# Antibody side chains against an Imm33-like domain-containing protein

The target is a bacterial Imm33-like domain-containing protein, or possibly one domain of it: MNIKESQLKICAKYQSEFEQLKPNEMVAIALDTLGQMPIVGQRIVLEKDEKVSWFIYCGEYSDANDFYKPIHWYHLIEILPEVLPYLGLEQGFRFIIDNEGYEDVWKDEN

The starting antibody Fv, with heavy and light chains each numbered sequentially, is: VH: QVQLVQSGAEVKKPGASVKVSCKAFGYNVLLYAIHWVRQAPGQGLEWVGWISMSKGITNYAQKFQGRVTMTRDTSISTAYMELSRLRSDDTAVYYCARLDFVKGALDIWGQGTMVTVSS VL: DIQMTQSPSSVSASVGDRVTIACRASESIDSSLNWYQQRPGKAPQLLIYAASTLQSGVPSRFSGSGSGTDFTLTINSLQPEDFATYYCQQDYGGPITFGGGTKLEIK

Here is the predicted structure of the unmutated complex.
């Protein structure tokens, strides 16, 4: 199953519109947290000219200024392929997943 | 201090296989991928493929599919590239290089391993 | 696959000259374009990433520009150590590809 097909499946499961990432879009990822669980993601509502659509970390959140690093989303296959199925969820969605089958996906209210 | 050190030069006959090693020093290998790039004498750079050090996931250039295998041993911070059914036109210097995901670039290169295939 | 075309394939220049090297992508790659320097007998070294950002330790006489399909590397006031081969390389998803290289020789 290719990435787009898996994204469409997740969108259908959680009643999300499909918002495909453009090739030049970035994700903010906490690279120093890789290997920890759970994996947490949030798709923000983009302002004009913003290119960082998703914020992803593993384990514990930190508000340190250098916690997130921007990378192009297409490099995620190399380091965190587990998140790729969720990246088609529309703006405002969040997910929490782990390596034991836990999956919690929702859209922020208000 | 950050460096990639490759195994020594190899001389092989057509039909044989070669396995080149690439050992990383001075950084956390699990946060990077290793790319392999070759250069035939007097020629340009040709991408062979990459391996994710953390996941072991591989991606190979179509030209090498079925003849190349990339593996890694994270306990010794080492990546490997094995090329089988060698031909004379596989004679090249084989480089490993680290991809920095923030830069989107190969920022550290090994010294290269010359592989000579001759009858 | 995205094809990268470099021009010229070689250039002769003198110390102190200004040299411009071109790289063209077969489709838009935004700013996902890197430049490498390879001195004779040595491994390539990263020079510029993201079209215009200098790698740490690279002299300010090197600059990169462009976006989309057309990119340039400029070397101002050439030094003896700059006589090398230069490669562009795209990082825009899928298989990465290199340009054919531009050899910069002493006139």
């Amino acid at each position: 199953m290719n990435i787009k097909e898996s994204q469409l499946k997740i969108c259908a499961k959680y009643q999300s519109e499909f918002e495909q990432l453009k090739p030049n879009e970035m994700v903010a990822i906490a690279l120093d947290t890789l290997g920890q669980m759970p994996i947490v993601g949030q798709r923000i509502v983009l302002e004009k000219d913003e290119k960082v659509s998703w914020f992803i970390y593993c384990g514990e959140y930190s508000d340190a200024n250098d916690f997130y690093k921007p990378i192009h989303w297409y490099h995620l296959i190399e380091i965190l392929p587990e998140v790729l199925p969720y990246l088609g969820l529309e703006q405002g969605f969040r997910f929490i997943i782990d390596n034991e089958g836990y999956e919690d996906v929702w859209k922020d209210e208000n | 201090q950050v460096q990639l050190v490759q195994s020594g030069a190899e001389v092989k006959k057509p039909g044989a296989s070669v396995k080149v090693s690439c050992k990383a020093f001075g950084y956390n290998v699990l946060l990077y991928a290793i790319h392999w790039v070759r250069q035939a004498p007097g020629q340009g750079l040709e991408w062979v493929g990459w391996i994710s050090m953390s996941k072991g996931i591989t991606n190979y250039a179509q030209k090498f599919q079925g003849r190349v295998t990339m593996t890694r041993d994270t306990s010794i911070s080492t990546a490997y590239m094995e090329l089988s059914r060698l031909r004379s036109d596989d004679t090249a210097v084989y480089y490993c290089a680290r991809l920095d995901f923030v830069k989107g670039a190969l920022d550290i290169w090994g010294q290269g391993t010359m592989v000579t295939v001759s009858s | 696959d995205i094809q990268m075309t470099q021009s010229p394939s070689s250039v002769s220049a003198s110390v102190g000259d200004r040299v411009t090297i071109a790289c063209r992508a077969s489709e838009s790659i935004d700013s996902s374009l890197n430049w490498y320097q390879q001195r004779p007998g040595k491994a390539p070294q990263l020079l510029i990433y993201a079209a215009s950002t200098l790698q740490s330790g690279v002299p300010s006489r090197f600059s990169g520009s462009g976006s989309g399909t057309d990119f340039t590397l400029t070397i101002n006031s050439l030094q003896p150590e700059d006589f090398a081969t230069y490669y562009c390389q795209q990082d825009y998803g899928g298989p990465i590809t290199f340009g054919g290289g531009t050899k910069l020789e002493i006139k």

All structures and binding effects described here are computed, and none is measured.

## The light and heavy loops at target Tyr74, His75 and Glu78

The first round changes light glycine 93 to alanine, and the variant underperforms the starting design in silico. Both residues only graze target Tyr74 from their place in CDR-L3. Nearby, light Asp91 gains a hydrogen bond to target Tyr74 and packing against target His75, so the contacts do not explain the drop. One possibility is that the loop needs a backbone shape that glycine adopts more easily. The starting design remains the parent, meaning the best design so far and the basis for the next replacement.

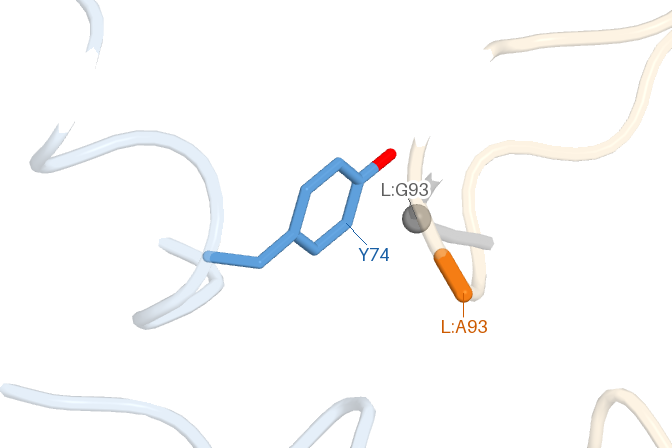
Light glycine 93 to alanine beside target Tyr74, with the old residue in gray, the new one in orange and the target in blue. Each close-up shows one of several predicted models, with close polar atoms joined by dashes; the description keeps to bonds found in a majority of the models.

Changing heavy serine 52 to tyrosine gives a variant that underperforms the parent by a wide margin in silico. In CDR-H2, the serine rests against target Glu78 and hydrogen bonds to its backbone. The tyrosine cannot be placed reliably, so its contacts are unknown. A short side chain that reaches the target's backbone probably occupies a space too tight for an aromatic ring. Serine stays.

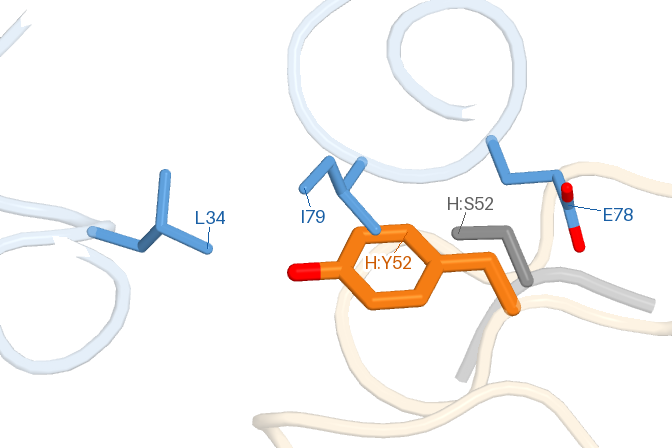
Heavy serine 52 to tyrosine, with target Leu34, Glu78 and Ile79.

Next comes heavy phenylalanine 101 to tyrosine, which performs about level with the parent in silico. Either ring at this CDR-H3 position lies against target Ile71, His75, Glu78 and Ile79, and the tyrosine hydroxyl adds a hydrogen bond to that glutamate. Polar groups must give up water to pair with each other, which may cancel the value of the bond. The parent keeps phenylalanine.

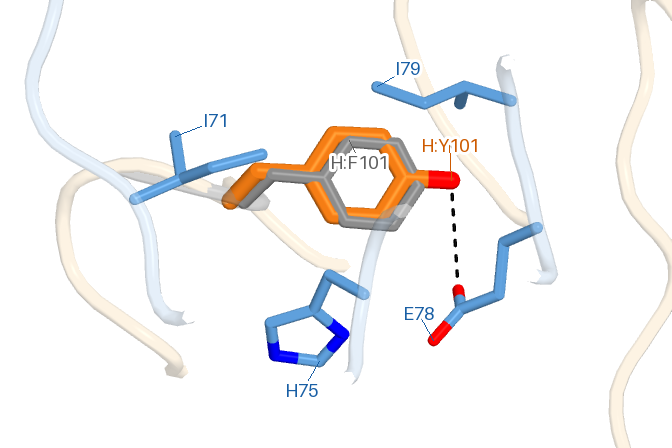
Heavy phenylalanine 101 to tyrosine among target Ile71, His75, Glu78 and Ile79.

The replacement of heavy alanine 33 to serine outperforms the parent in silico. Alanine in this CDR-H1 position hardly reaches target Glu78, whereas serine sits against it and forms a hydrogen bond. The likely advantage is a donor placed beside the acidic residue with very little added bulk. Heavy Ser33 is carried forward.

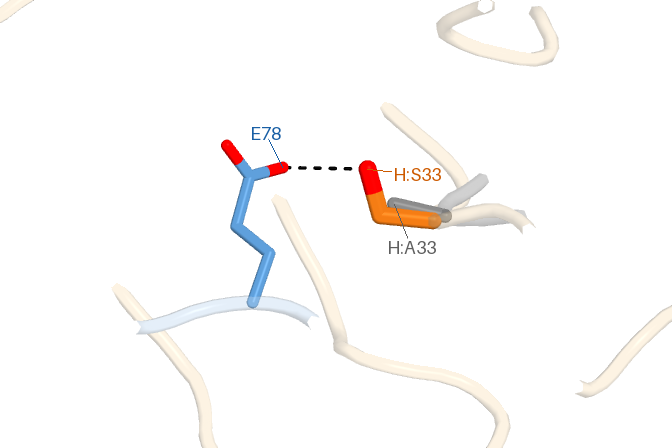
Heavy alanine 33 to serine next to target Glu78.

With light aspartate 91 to asparagine, the design greatly underperforms its new parent in silico. The backbone of this CDR-L3 residue still bonds to target Tyr74, but the hydrogen bond to target His75 disappears, and heavy Leu99 loses its packing on the same histidine. The two side chains are nearly the same size, which points to chemistry: a charged carboxylate probably holds the histidine in place better than a neutral amide can. Aspartate is retained.

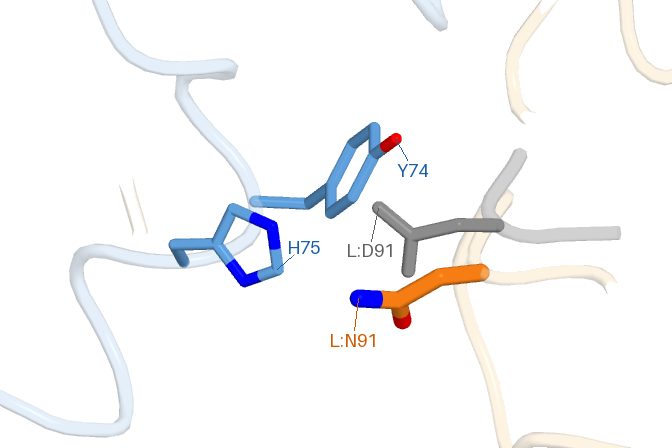
Light aspartate 91 to asparagine, with target Tyr74 and His75.

## The flanks of the interface

In CDR-H1, heavy leucine 31 to methionine roughly matches the parent in silico. Leucine touches target Leu34, while the more flexible methionine lies against target Leu31 and Asp32. Elsewhere, light Tyr92 picks up contact with target Asn24. One patch of packing seems to be traded for another of similar worth, and leucine stays.

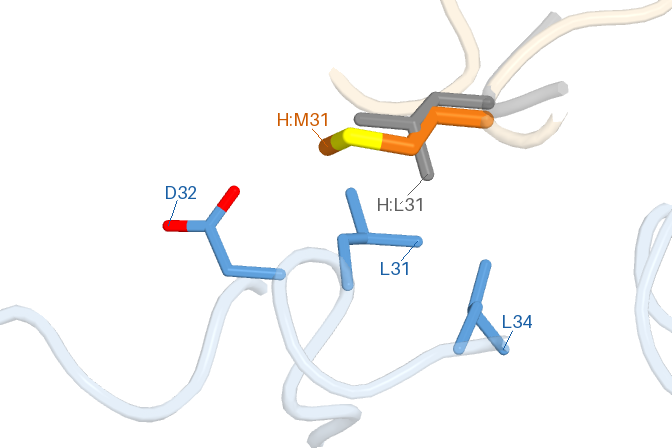
Heavy leucine 31 to methionine near target Leu31, Asp32 and Leu34.

The next round takes light serine 32 to valine and outperforms the parent in silico. Neither residue does more than brush target His72 and Tyr74 from CDR-L1, so the contact changes lie elsewhere. Light Tyr92 now settles against target Asn24 and bonds to its backbone, while light Asp30 gives up its own hydrogen bond to that asparagine. Heavy Ser33 loses its packing on target Glu78 but keeps the hydrogen bond. The compact, branched valine may help indirectly, by positioning its neighbors. Light Val32 joins heavy Ser33 in the parent.

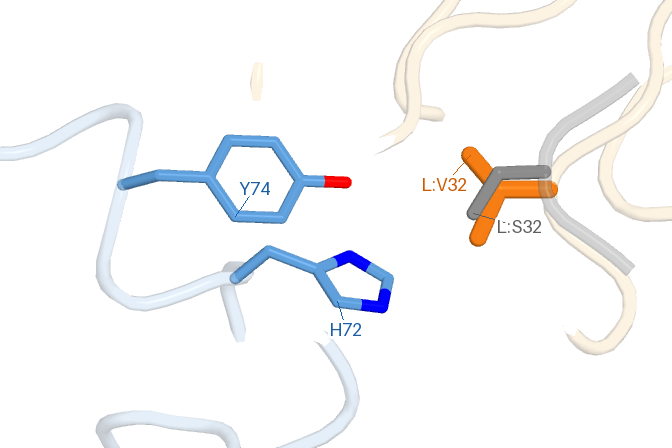
Light serine 32 to valine beside target His72 and Tyr74.

Heavy lysine 55 to tyrosine, in CDR-H2, leaves performance essentially unchanged in silico. Lysine lies along target Pro81 and forms a salt bridge with target Glu82. Tyrosine makes a hydrogen bond to that glutamate instead and spreads over target Ile79, Pro81 and Glu82, while heavy Ser33 regains its packing on target Glu78. Broader packing plausibly offsets the lost charge pair. Lysine remains in the parent.

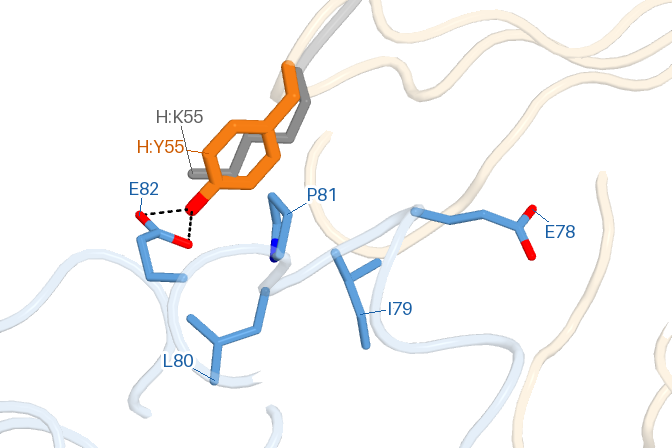
Heavy lysine 55 to tyrosine along the target stretch from Glu78 to Glu82.

## The light chain around target Pro23, Asn24 and His72

When the replacement is light glycine 93 to tyrosine, the variant strongly underperforms in silico. In place of glycine's faint contact with target Tyr74, the ring reaches target Pro23, and light Tyr92 gains a backbone hydrogen bond to target Tyr74. These added contacts do not account for the result. Since both alanine and tyrosine do worse here, the loop may depend on glycine's flexibility or lack room for a side chain. Glycine is kept.

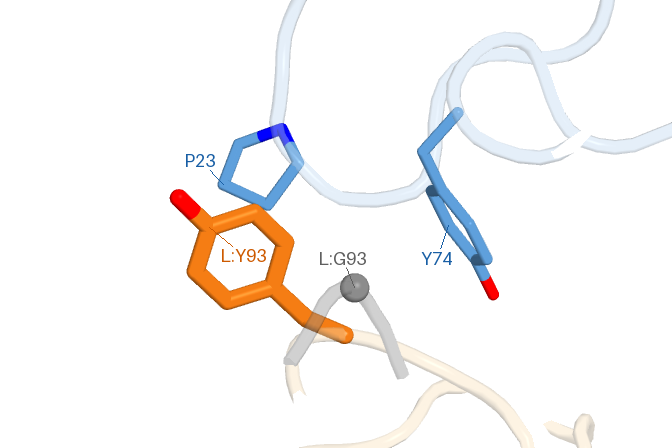
Light glycine 93 to tyrosine, with target Pro23 and Tyr74.

Light valine 32 to methionine underperforms the parent by a large margin in silico. Methionine presses on target Asn24 and His72, where valine only skims target His72 and Tyr74. Light Asp30 returns to bond with and pack against target Asn24, losing the salt bridge it makes with target Lys51 in the parent. Light Tyr92 also loses its bond to the backbone of target Asn24. The longer side chain appears to gain contact at its neighbors' expense, and it is not adopted.

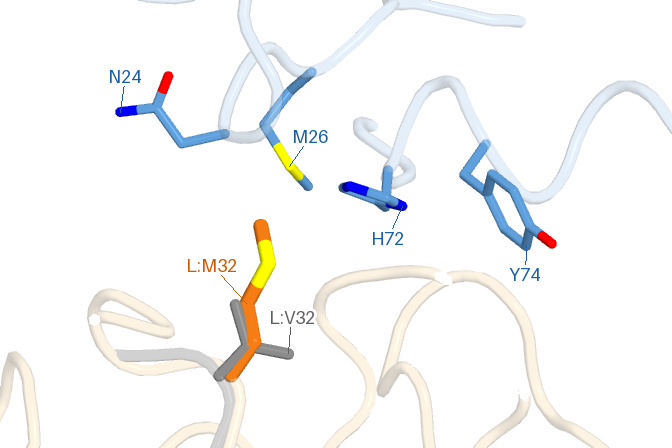
Light valine 32 to methionine among target Asn24, Met26, His72 and Tyr74.

At the same position, light valine 32 to leucine also underperforms severely in silico. Leucine makes fuller contact with target His72, and hydrogen bonds appear from heavy His35 to target Glu78 and from light Asp30 to target Asn24. As with methionine, however, the salt bridge to target Lys51 and the bond from light Tyr92 to the target backbone are lost. All three side chains are hydrophobic, so valine's advantage probably lies in its shorter shape. Valine stays.

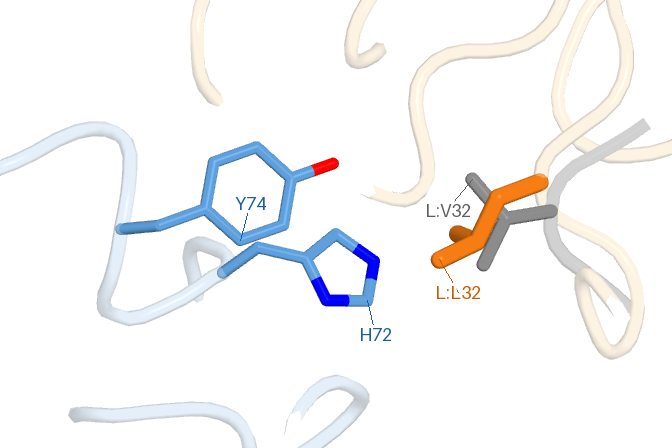
Light valine 32 to leucine beside target His72 and Tyr74.

Changing light aspartate 30 to histidine makes the design underperform in silico. The CDR-L1 salt bridge with target Lys51 gives way to packing against target Asn24, and light Tyr92 again loses its bond to that residue's backbone. Farther away, heavy Lys55 gains contact with target Ile79 and heavy Ile57 leaves target Pro81. A mostly neutral ring seems a poor substitute for a negative charge facing lysine, and the parent keeps aspartate.

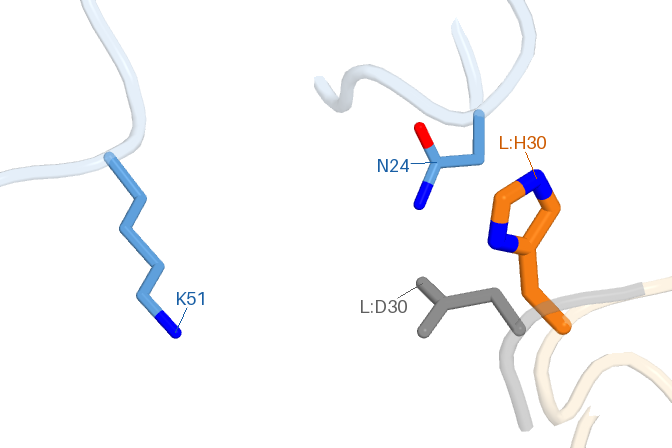
Light aspartate 30 to histidine, with target Asn24 and Lys51.

The variant with light tyrosine 92 to glutamate greatly underperforms the parent in silico. Tyrosine covers target Pro23 and Asn24 and bonds to the latter's backbone. Glutamate does none of this and merely grazes target Tyr74, while neighboring light Asp91 loses its hydrogen bond to target His75. Aromatic rings pack well against proline, and this one may also steady the rest of CDR-L3. Tyrosine is retained.

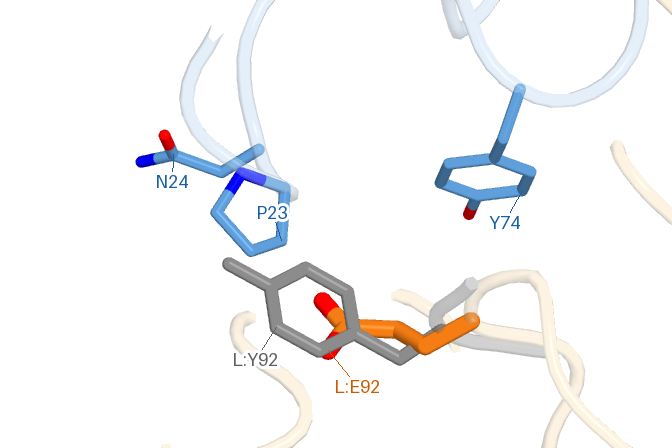
Light tyrosine 92 to glutamate near target Pro23, Asn24 and Tyr74.

## The heavy chain along target Lys69 to Glu78

In CDR-H2, heavy tryptophan 50 to arginine underperforms in silico. Tryptophan lies across target Ile77 and Glu78. Arginine keeps contact with the glutamate and forms a salt bridge to it, but no longer touches the isoleucine. The charge pair apparently does not repay the loss of a broad, rigid ring against this helix. Tryptophan stays.

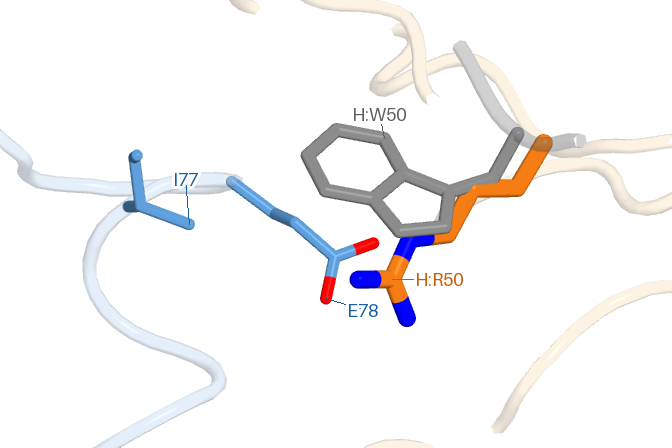
Heavy tryptophan 50 to arginine beside target Ile77 and Glu78.

Taking heavy serine 33 to asparagine yields a design that underperforms by a wide margin in silico. Both residues hydrogen bond to target Glu78, and asparagine also packs against it, so the contacts offer no clear cause. Together with the alanine comparison, this suggests a site that rewards a donor only if it is small. Serine remains.

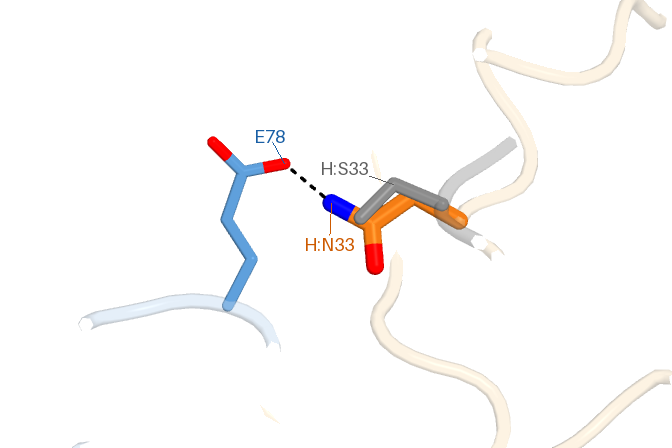
Heavy serine 33 to asparagine next to target Glu78.

Heavy valine 102 to tryptophan, in CDR-H3, strongly underperforms the parent in silico. Valine rests against Lys69 on a target strand, whereas tryptophan contacts the adjacent target Pro70 instead. The much larger ring probably cannot fit where valine sits, and its new contact does not appear to compensate. Valine is kept.

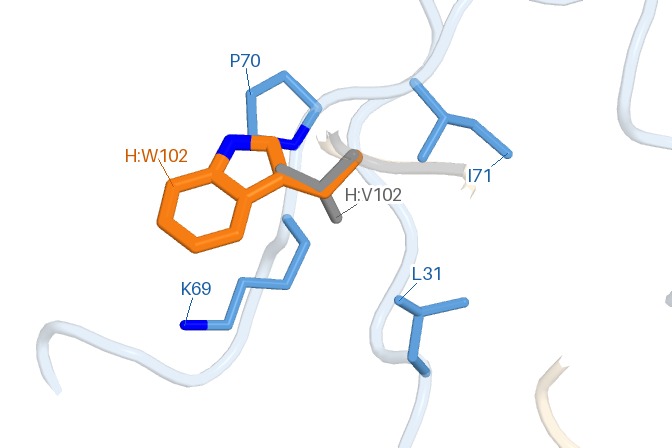
Heavy valine 102 to tryptophan, with target Leu31, Lys69, Pro70 and Ile71.

In the same loop, heavy leucine 99 to phenylalanine outperforms the parent in silico. Both side chains lie against target His75. Meanwhile heavy Trp50 loses contact with target Ile77, and heavy Ile57 with target Pro81, so the pattern of contacts alone does not explain the gain. A flat aromatic face may simply fit the histidine ring better than branched leucine does. Heavy Phe99 is carried forward.

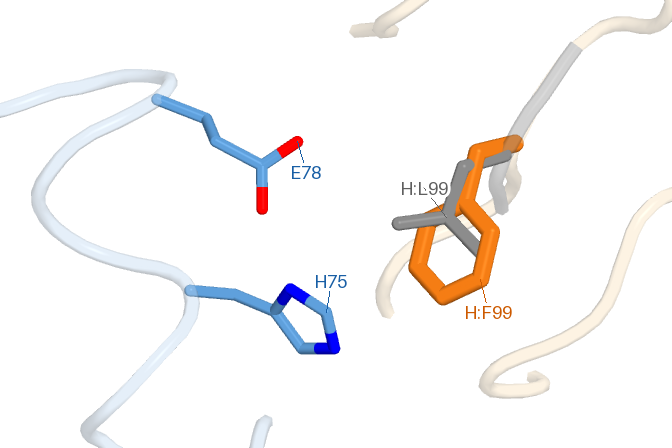
Heavy leucine 99 to phenylalanine beside target His75 and Glu78.

## The interface as a whole

The best design combines heavy Ser33, light Val32 and heavy Phe99. It far outperforms the starting design in silico, and its interface is predicted with confidence.

Its sequence is: VH: QVQLVQSGAEVKKPGASVKVSCKAFGYNVLLYSIHWVRQAPGQGLEWVGWISMSKGITNYAQKFQGRVTMTRDTSISTAYMELSRLRSDDTAVYYCARFDFVKGALDIWGQGTMVTVSS VL: DIQMTQSPSSVSASVGDRVTIACRASESIDSVLNWYQQRPGKAPQLLIYAASTLQSGVPSRFSGSGSGTDFTLTINSLQPEDFATYYCQQDYGGPITFGGGTKLEIK

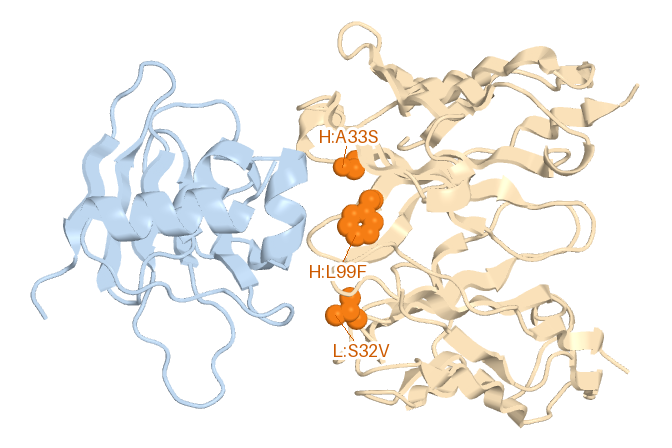
The final complex, with the target in pale blue, the antibody in pale orange and the side chains that differ from the start as orange spheres.

The predictions favor a binder organized around His75 and Glu78 on the target's helix. For the histidine, they prefer a carboxylate at light 91 and an aromatic ring at heavy 99, with phenylalanine or tyrosine at heavy 101 covering the adjoining surface. For the glutamate, they prefer small hydroxyl side chains at heavy 33 and 52, backed by tryptophan at heavy 50.

On the light chain side, the favored arrangement has Tyr92 against target Pro23 and Asn24, Asp30 paired with target Lys51, a compact valine at light 32 and glycine at light 93. A modest hydrophobic residue at heavy 102 suits target Lys69. Heavy 31 and 55 appear more tolerant, at least of methionine and tyrosine respectively.

The predictions argue against extra bulk at light 32 and 93 or heavy 33, 52 and 102, against removing the negative charge at light 30 or 91, and against exchanging the rings at light 92 or heavy 50 for charged side chains. An added contact does not by itself improve predicted binding to this target, which seems to depend more on side chains that fit their space and preserve their neighbors' most useful interactions.